# Side-chain swaps in a minibinder against a C-type lectin domain-containing protein

The target was a C-type lectin domain-containing protein from Erpetoichthys calabaricus.

Target sequence: LAQSTKDYFVDLFCLIYSILVSRSFVWINRRMTWSKAMDYCRERNSNLISISSQVEQDAIAALVNTTNSTNVWLGLRQSRLFGFWFWIDEKPLSYEKWVHGPPSQLPASSPCAAMSQQNNFSWINVSCSETYSFICRYK

Starting binder: NLLNSKPDGGFSLSKDAMYNYRYLKKQRKREKAKGADTSVIDSKLRQLRFLMPLLREAGIKNPDDEDLQELKEYYEEYVEVPDDDDDFLLQ

Co-folded model of the target and the binder:
């Protein structure tokens, strides 16, 4: 009973946190290149989505799961100068959910990243010229 | 100069460099707060401050990776990179 009650509070906390996090996200059902999607969000005082934890990953994946989108842009770029990956909103890249791990070598042939529904919402590197729907994150 | 409107999602090198610089400055601050060594980050910030004027003056907006590699090699061959953090931020 005590363990069952504790599990209920943990589940409720995770649910409430996921709801609170998702209230700042707006899904944009328009396919754009990465750069245009980034500009779209920035023009609206928001950023192309970043993901800093498993909780955020689960919340975003749940949102994407309600869409027909196979891929959804992330605010994640590979530096064409240095090869490292970084969030465009400048948050630290401490949480990662790559399908096969990020490429770090140059040349950076596919320096943009998307969440892939068919890969269990894991991240793939892709050409920035692809067109996908995306999520803007407000403060 | 038509250095190629190469399709990289419309992301110019100057835009790349600006975002790299902003990210690296914040990462440097986070690493310093943890007492970690920042010498690799500092080297990249120095390269950005040196390379960007050269690219802008040459009119290179969307260099391919071969151009970027050549510029990095030029930087490494002809430019001594100071280890002094104070000079790094003011250059």
């Amino acid at each position: 009973l005590a363990q069952s009650t504790k599990d209920y509070f943990v589940d409720l906390f995770c649910l409430i946190y996921s709801i609170l996090v998702s209230r700042s996200f707006v899904w944009i059902n328009r396919r754009m290149t990465w750069s245009k999607a980034m500009d779209y969000c920035r023009e609206r005082n928001s950023n192309l989505i970043s993901i800093s934890s498993q909780v955020e990953q689960d919340a975003i994946a749940a949102l994407v799961n309600t869409t027909n989108s196979t891929n959804v842009w992330l605010g994640l770029r590979q530096s064409r100068l240095f090869g490292f990956w970084f969030w465009i909103d400048e948050k630290p890249l401490s949480y990662e959910k790559w399908v096969h791990g990020p490429p770090s070598q140059l040349p950076a042939s596919s320096p943009c990243a998307a969440m892939s529904q068919q890969n269990n919402f894991s991240w793939i590197n892709v050409s920035c010229s692809e067109t996908y729907s995306f999520i803007c994150r407000y403060k | 100069n038509l250095l190629n409107s190469k399709p990289d999602g419309g992301f110019s090198l100057s835009k790349d460099a600006m975002y790299n610089y902003r990210y690296l400055k914040k990462q440097r601050k986070r690493e310093k707060a943890k007492g970690a060594d920042t010498s690799v980050i500092d080297s990249k910030l120095r390269q950005l401050r040196f390379l960007m004027p050269l690219l802008r003056e040459a009119g290179i907006k969307n260099p391919d990776d071969e151009d970027l590699q050549e510029l990095k090699e030029y930087y490494e061959e002809y430019v001594e990179v100071p280890d002094d953090d104070d000079d790094f931020l003011l250059q």

All structures and binding outcomes described here were predicted by computation, and none was measured.

## L to F at position 71

Swapping L to F at position 71, in the binder's third helix, gave a predicted gain and was carried forward. Neither side chain touched the target steadily. Binder D8 picked up a contact with target P111, but the contacts offered no direct explanation.

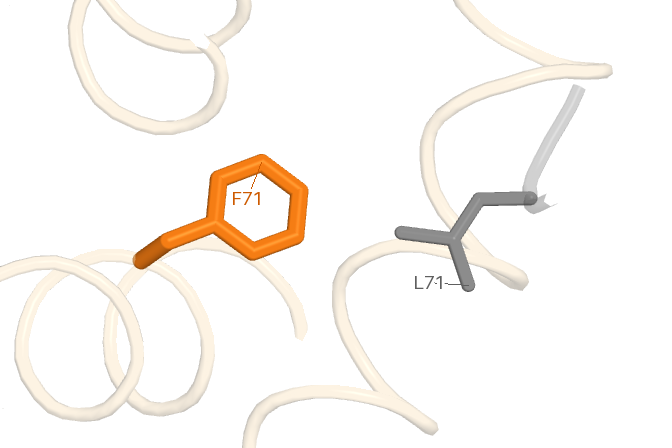
L to F at position 71, with the old binder overlaid on the new pose, the old side chain gray and the new orange; target residues, blue in close-ups, were too distant to draw. In every panel, a dashed line is a polar contact in that particular model; the description keeps to bonds found in a majority of the models.

## Y to F at position 19

In the first helix, Y to F at position 19 was predicted to weaken binding relative to the best design so far. The ring still lay against target F86 and I88 and added M38, so the missing hydroxyl may have mattered more than the extra nonpolar contact. Y19 stayed.

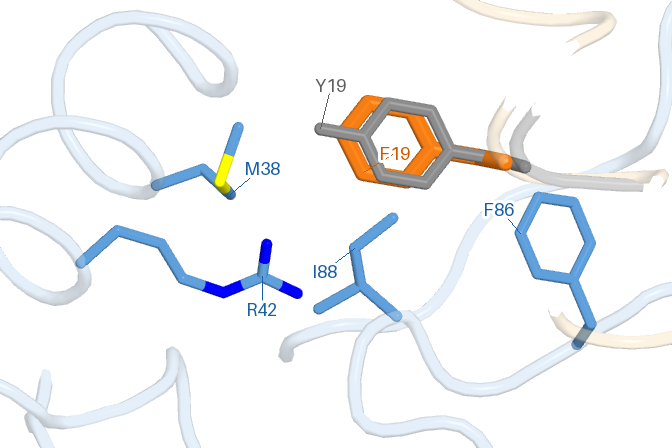
Y to F at position 19, with target M38, R42, F86 and I88.

## T to I at position 38, E to P at position 66

A design combining T to I at position 38, in a loop, with E to P at position 66, in the third helix, was inferior by the score and was dropped. Neither position had steady target contacts before or after. Binder P63 reached target R80 and L81, while binder D8 lost its packing against target P111 and S127. Proline may have disturbed the helix, but the swaps were not tested separately.

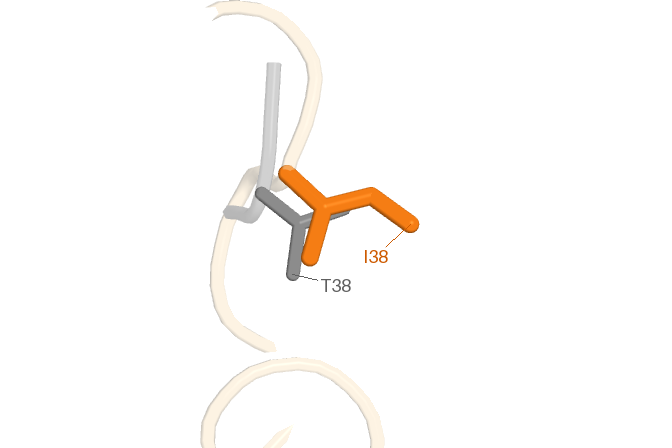
T to I at position 38, with no target residue near enough to draw.

## D to W at position 8

D to W at position 8, in the binder's N-terminal loop, brought a predicted loss. The aspartate had rested against target P111 and S127, hydrogen-bonding to S127 and the backbone of C128. Tryptophan made no lasting contact, suggesting that a bulky ring could not replace a small hydrogen-bond acceptor. D8 was kept.

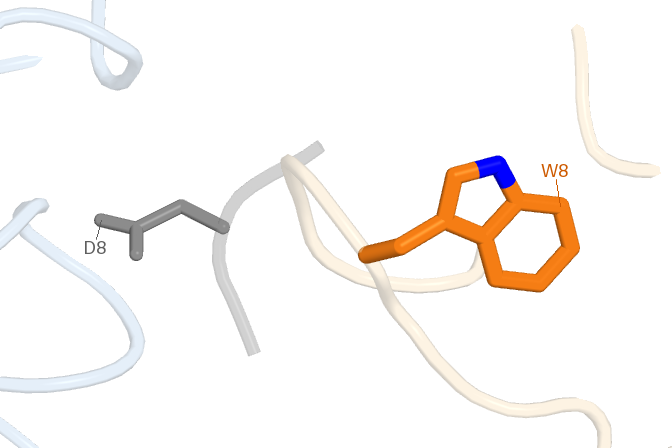
D to W at position 8, with the old binder overlaid on the new pose and no target residue within drawing range.

## K to H at position 44

Predicted binding was about the same after K to H at position 44, in the second helix, so lysine stayed. Lysine had touched target F82, whereas histidine met both F82 and F84. Binder L13 lost target L81, which perhaps offset the added contact.

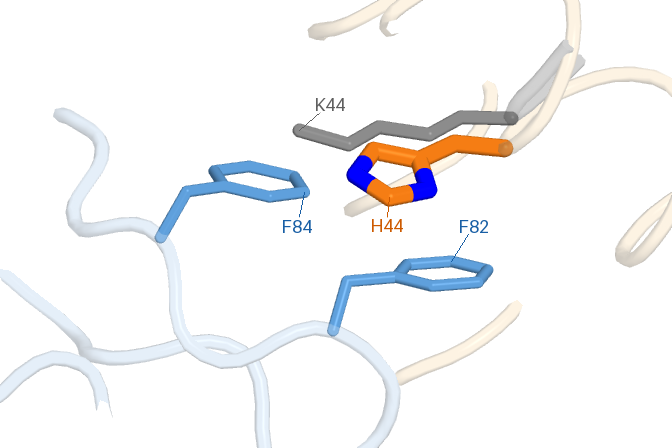
K to H at position 44, beside target F82 and F84.

## Y to F at position 23

The first-helix swap Y to F at position 23 was predicted to weaken binding and was not kept. Both rings lay against target F84, F86 and E90. Elsewhere, binder Y19 gained target M38 and binder N20 lost target F84. A hydroxyl may suit the edge of this aromatic patch, beside charged E90, although no hydrogen bond was seen from it.

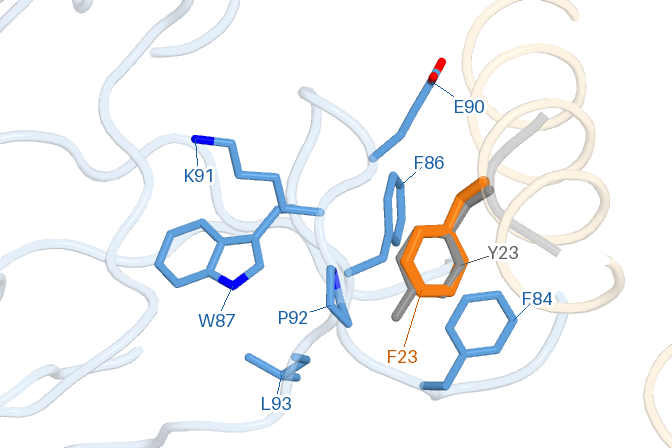
Y to F at position 23, among target residues including F84, F86 and E90.

## K to R at position 44, F to L at position 71

Pairing K to R at position 44 with the reversion F to L at position 71 produced a predicted loss. Arginine added target F84 to the F82 contact, L71 had no steady partner, and binder D8 let go of target P111 and S127. Undoing the earlier favorable swap could alone have explained this, so it said little about arginine. K44 and F71 remained.

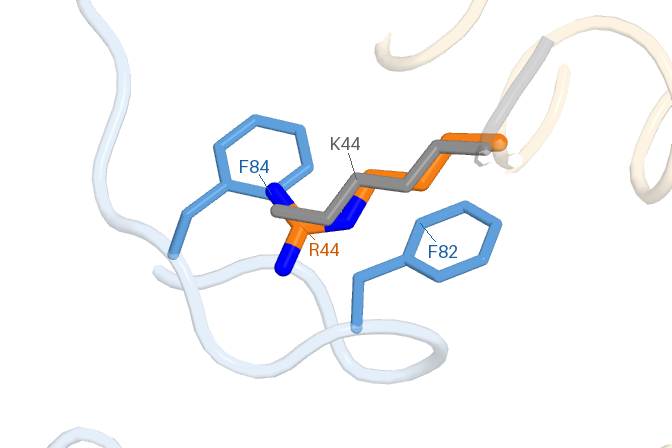
K to R at position 44, beside target F82 and F84.

## G to K at position 9, L to I at position 13

With G to K at position 9 in the loop and L to I at position 13 in the first helix, the design was inferior by the score. Glycine's backbone had hydrogen-bonded to target S35, whereas lysine only grazed target C128. Isoleucine preserved the contact with target L81, but binder D8 lost target P111 and S127. The loop may have needed glycine's flexibility, though neither swap was isolated. Both were dropped.

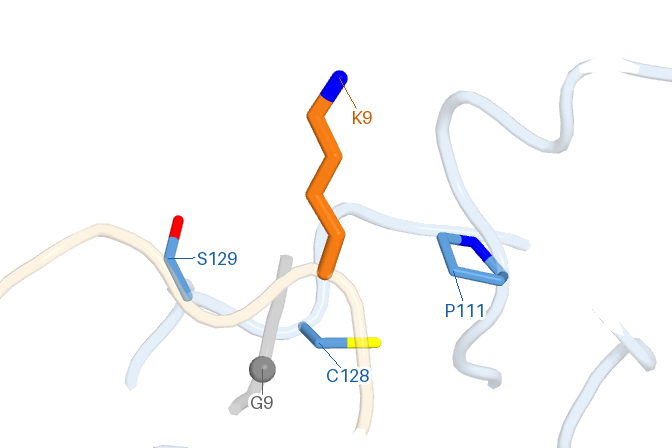
G to K at position 9, with target P111, C128 and S129.

## L to M at position 24, K to E at position 44

A large predicted loss followed L to M at position 24, in the first helix, together with K to E at position 44. Each new side chain touched both target F82 and F84, where leucine had met F84 and lysine F82. Binder D8 again lost target P111 and S127. A carboxylate may sit poorly against aromatic faces, but the contacts could not assign the blame. Neither swap was kept.

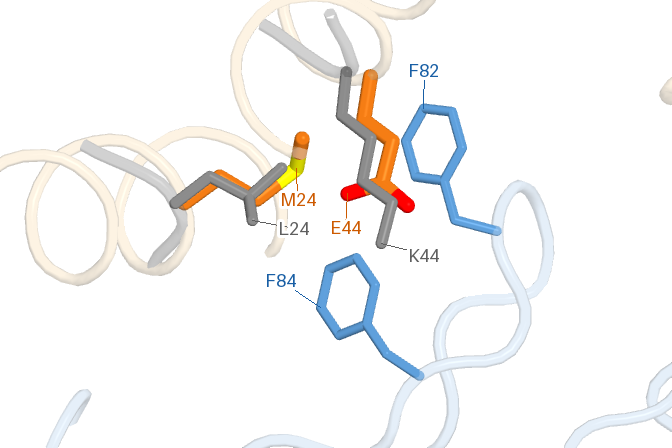
K to E at position 44 and L to M at position 24, with target F82 and F84.

## D to E at position 16, E to L at position 80

Together, D to E at position 16, in the first helix, and E to L at position 80, in a loop, were predicted to strengthen binding. Both were carried forward in the new best design so far.

Aspartate had contacted only target R80, forming a salt bridge. Glutamate, one methylene longer, kept that bridge, hydrogen-bonded to the R80 backbone and reached target S79 and L81. Binder D8 traded target P111 and S127 for salt bridges with R77 and R80, and binder K15 settled against target M38. Position 80 of the binder had no steady contact either way. Glutamate's reach was a plausible cause, but a contribution from leucine could not be excluded.

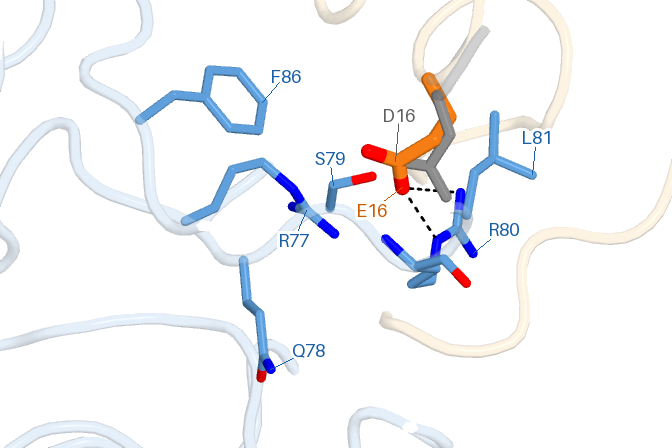
D to E at position 16, with target residues including R77, S79, R80 and L81.

## G to R at position 10, E to A at position 16

G to R at position 10, in the loop, plus E to A at position 16 made a design far inferior by the score, and it was discarded. It could not be placed reliably on the target, so its contacts were unknown. Alanine removed the carboxylate that had held target R80. Replacing a glycine that merely brushed target S35 also put positive charge in a loop that bound target arginines. Either could have hurt.

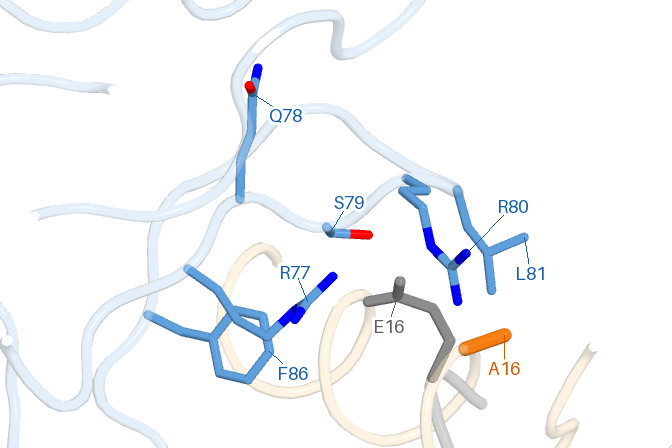
E to A at position 16, overlaid on the earlier design's pose, with target residues including S79, R80 and L81.

## Y to R at position 19

On its own, Y to R at position 19 was predicted to weaken binding greatly, and no dependable bound arrangement emerged. In the best design so far, tyrosine lay against target R42 and I88 and hydrogen-bonded to R42. Arginine presumably sacrificed the ring's packing while bringing like charges together. Y19 stayed.

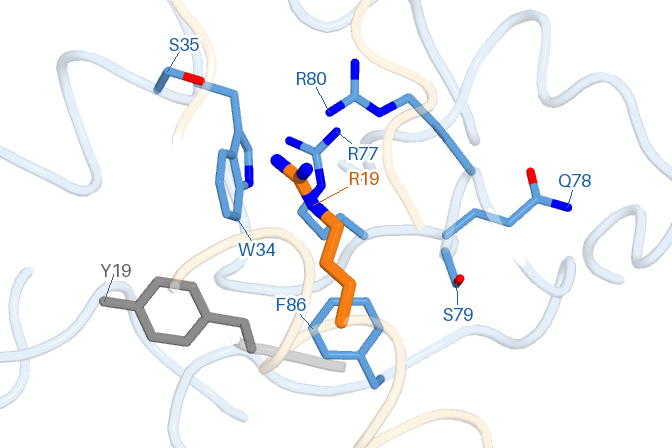
Y to R at position 19, overlaid on the earlier design's pose, with target residues including W34, R77, R80 and F86.

## F to I at position 11, K to R at position 26

There was a predicted loss for F to I at position 11, in the loop, with K to R at position 26, in the first helix. Phenylalanine had nestled among target W34, M38, R77 and I88, with backbone hydrogen bonds to S35 and R80. Isoleucine retained only the R77 contact and the R80 bond, and binder D8 lost its salt bridges. Arginine reproduced lysine's salt bridge to target E90, making position 11 the likelier, though unproven, cause. Both swaps were dropped.

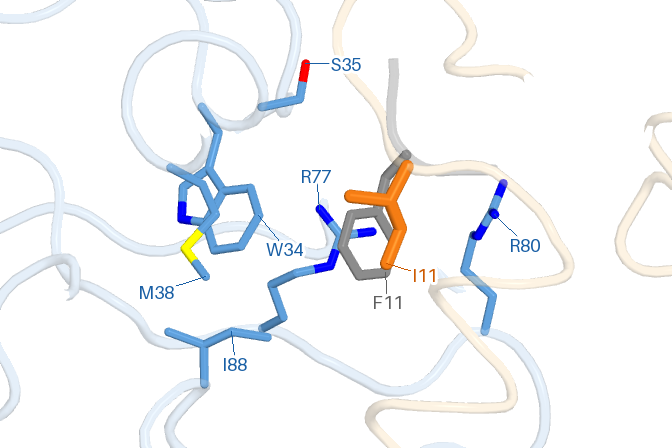
F to I at position 11, with target W34, S35, M38, R77, R80 and I88.

## K to H at position 44, alongside E16 and L80

Repeated on the best design so far, K to H at position 44 again left predicted binding essentially unchanged. Lysine now touched both target F82 and F84, and so did histidine, suggesting that either an aliphatic stem or a ring could cover them. Lysine was retained.

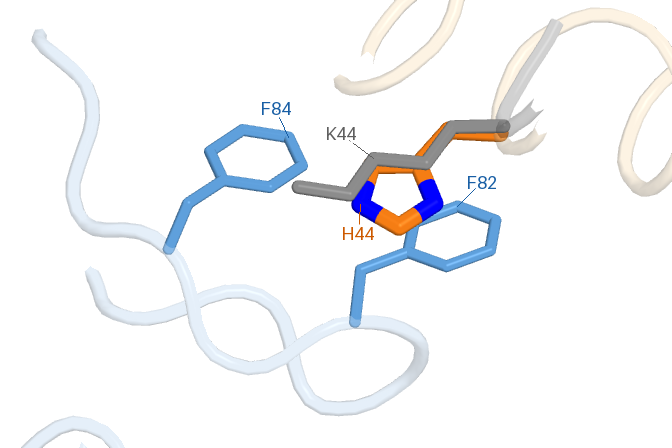
K to H at position 44, with target F82 and F84.

## P to D at position 7, N to V at position 20

The design with P to D at position 7, in the loop, and N to V at position 20, in the first helix, was inferior by the score and was set aside. Position 7 only skimmed target R80 in either form. Asparagine had hydrogen-bonded to target S79 and touched F84, whereas valine, with no polar group, met F82 and F86. Binder Y19 also lost its hydrogen bond to target R42. Lost polar contacts may have outweighed new packing, though neither swap was tried alone.

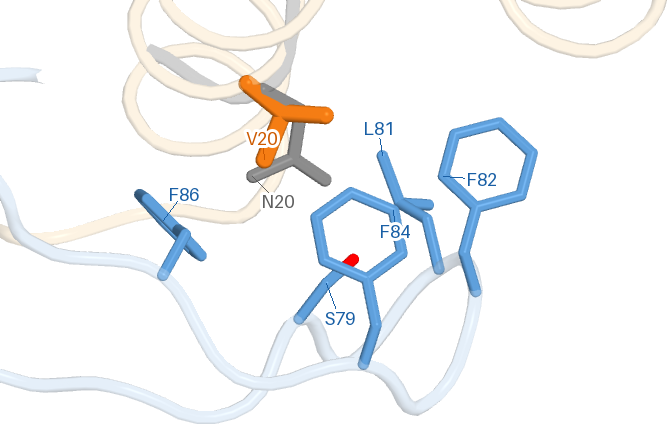
N to V at position 20, with target S79, L81, F82, F84 and F86.

## F to E at position 11

F to E at position 11 caused a large predicted loss, so F11 stayed. Glutamate hydrogen-bonded to target S35 but gave up all the ring's packing against W34, M38, R77 and I88. Binder D8 lost its bridge to target R77, and binder S12 its backbone bond to target R80. This largely nonpolar pocket apparently needed a big hydrophobic group, which may also have steadied the loop.

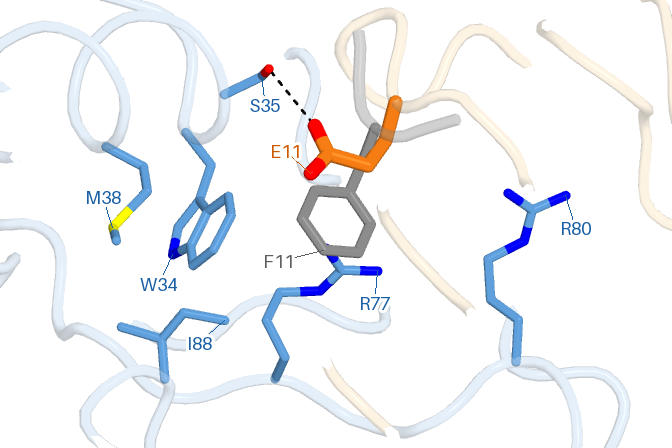
F to E at position 11, with target W34, S35, M38, R77, R80 and I88.

## G to S at position 10, Y to K at position 23

Combining G to S at position 10 with Y to K at position 23 was predicted to weaken binding sharply, and neither was kept. The complex was too uncertain to read contacts from. Glycine had scarcely met target S35, while tyrosine had spanned target F84, F86 and E90. Losing that ring was a likely cause, although serine might also have constrained the loop.

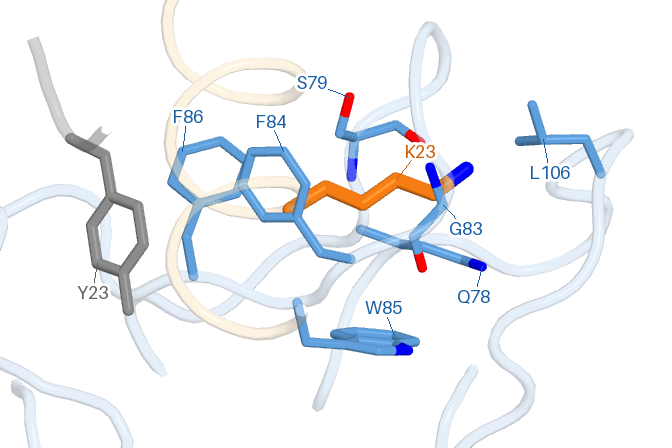
Y to K at position 23, overlaid on the earlier design's pose, with target residues including F84, W85 and F86.

## The final design and what the target wants

The best design overall carried L to F at position 71, D to E at position 16 and E to L at position 80. It was far superior to the start by the score, with a confidently predicted interface.

Final binder: NLLNSKPDGGFSLSKEAMYNYRYLKKQRKREKAKGADTSVIDSKLRQLRFLMPLLREAGIKNPDDEDLQEFKEYYEEYVLVPDDDDDFLLQ

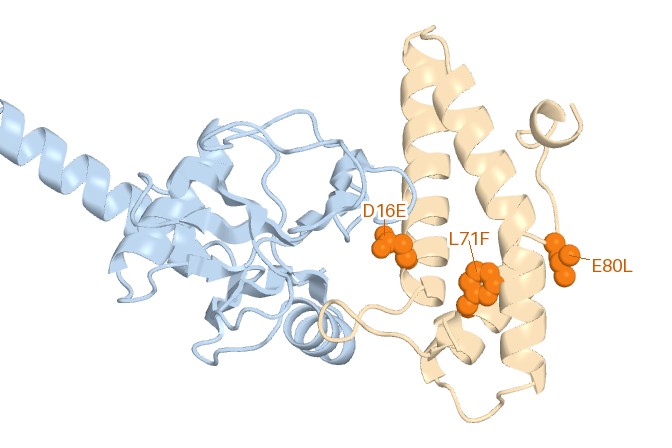
The final complex, with the target pale blue, the binder pale orange and side chains that differ from the start as orange spheres.

The predictions favored an interface carried mainly by the binder's N-terminal loop and first helix. They preferred phenylalanine at position 11 for the pocket of target W34, M38, R77 and I88, tyrosine at 19 beside target R42, and tyrosine at 23 over target F84 and F86. Around these rings, the favored design set acidic D8 against target R77 and R80, long acidic E16 against target R80, polar N20 against target S79, and basic R22 and K26 against target E90. Binder L24, K44, Q47 and L48 covered the patch of target F82 and F84, with histidine about as good at 44. Phenylalanine was also favored at 71, despite lacking steady contact.

The predictions argued against charge in place of the rings at binder positions 11 and 19, removal of either tyrosine's hydroxyl, and tryptophan at 8. Less certainly, because they came in pairs, they disfavored replacing the loop glycines, isoleucine at 11, alanine at 16, valine at 20, lysine at 23 and glutamate at 44. Extra nonpolar contact alone was no guarantee of a predicted gain.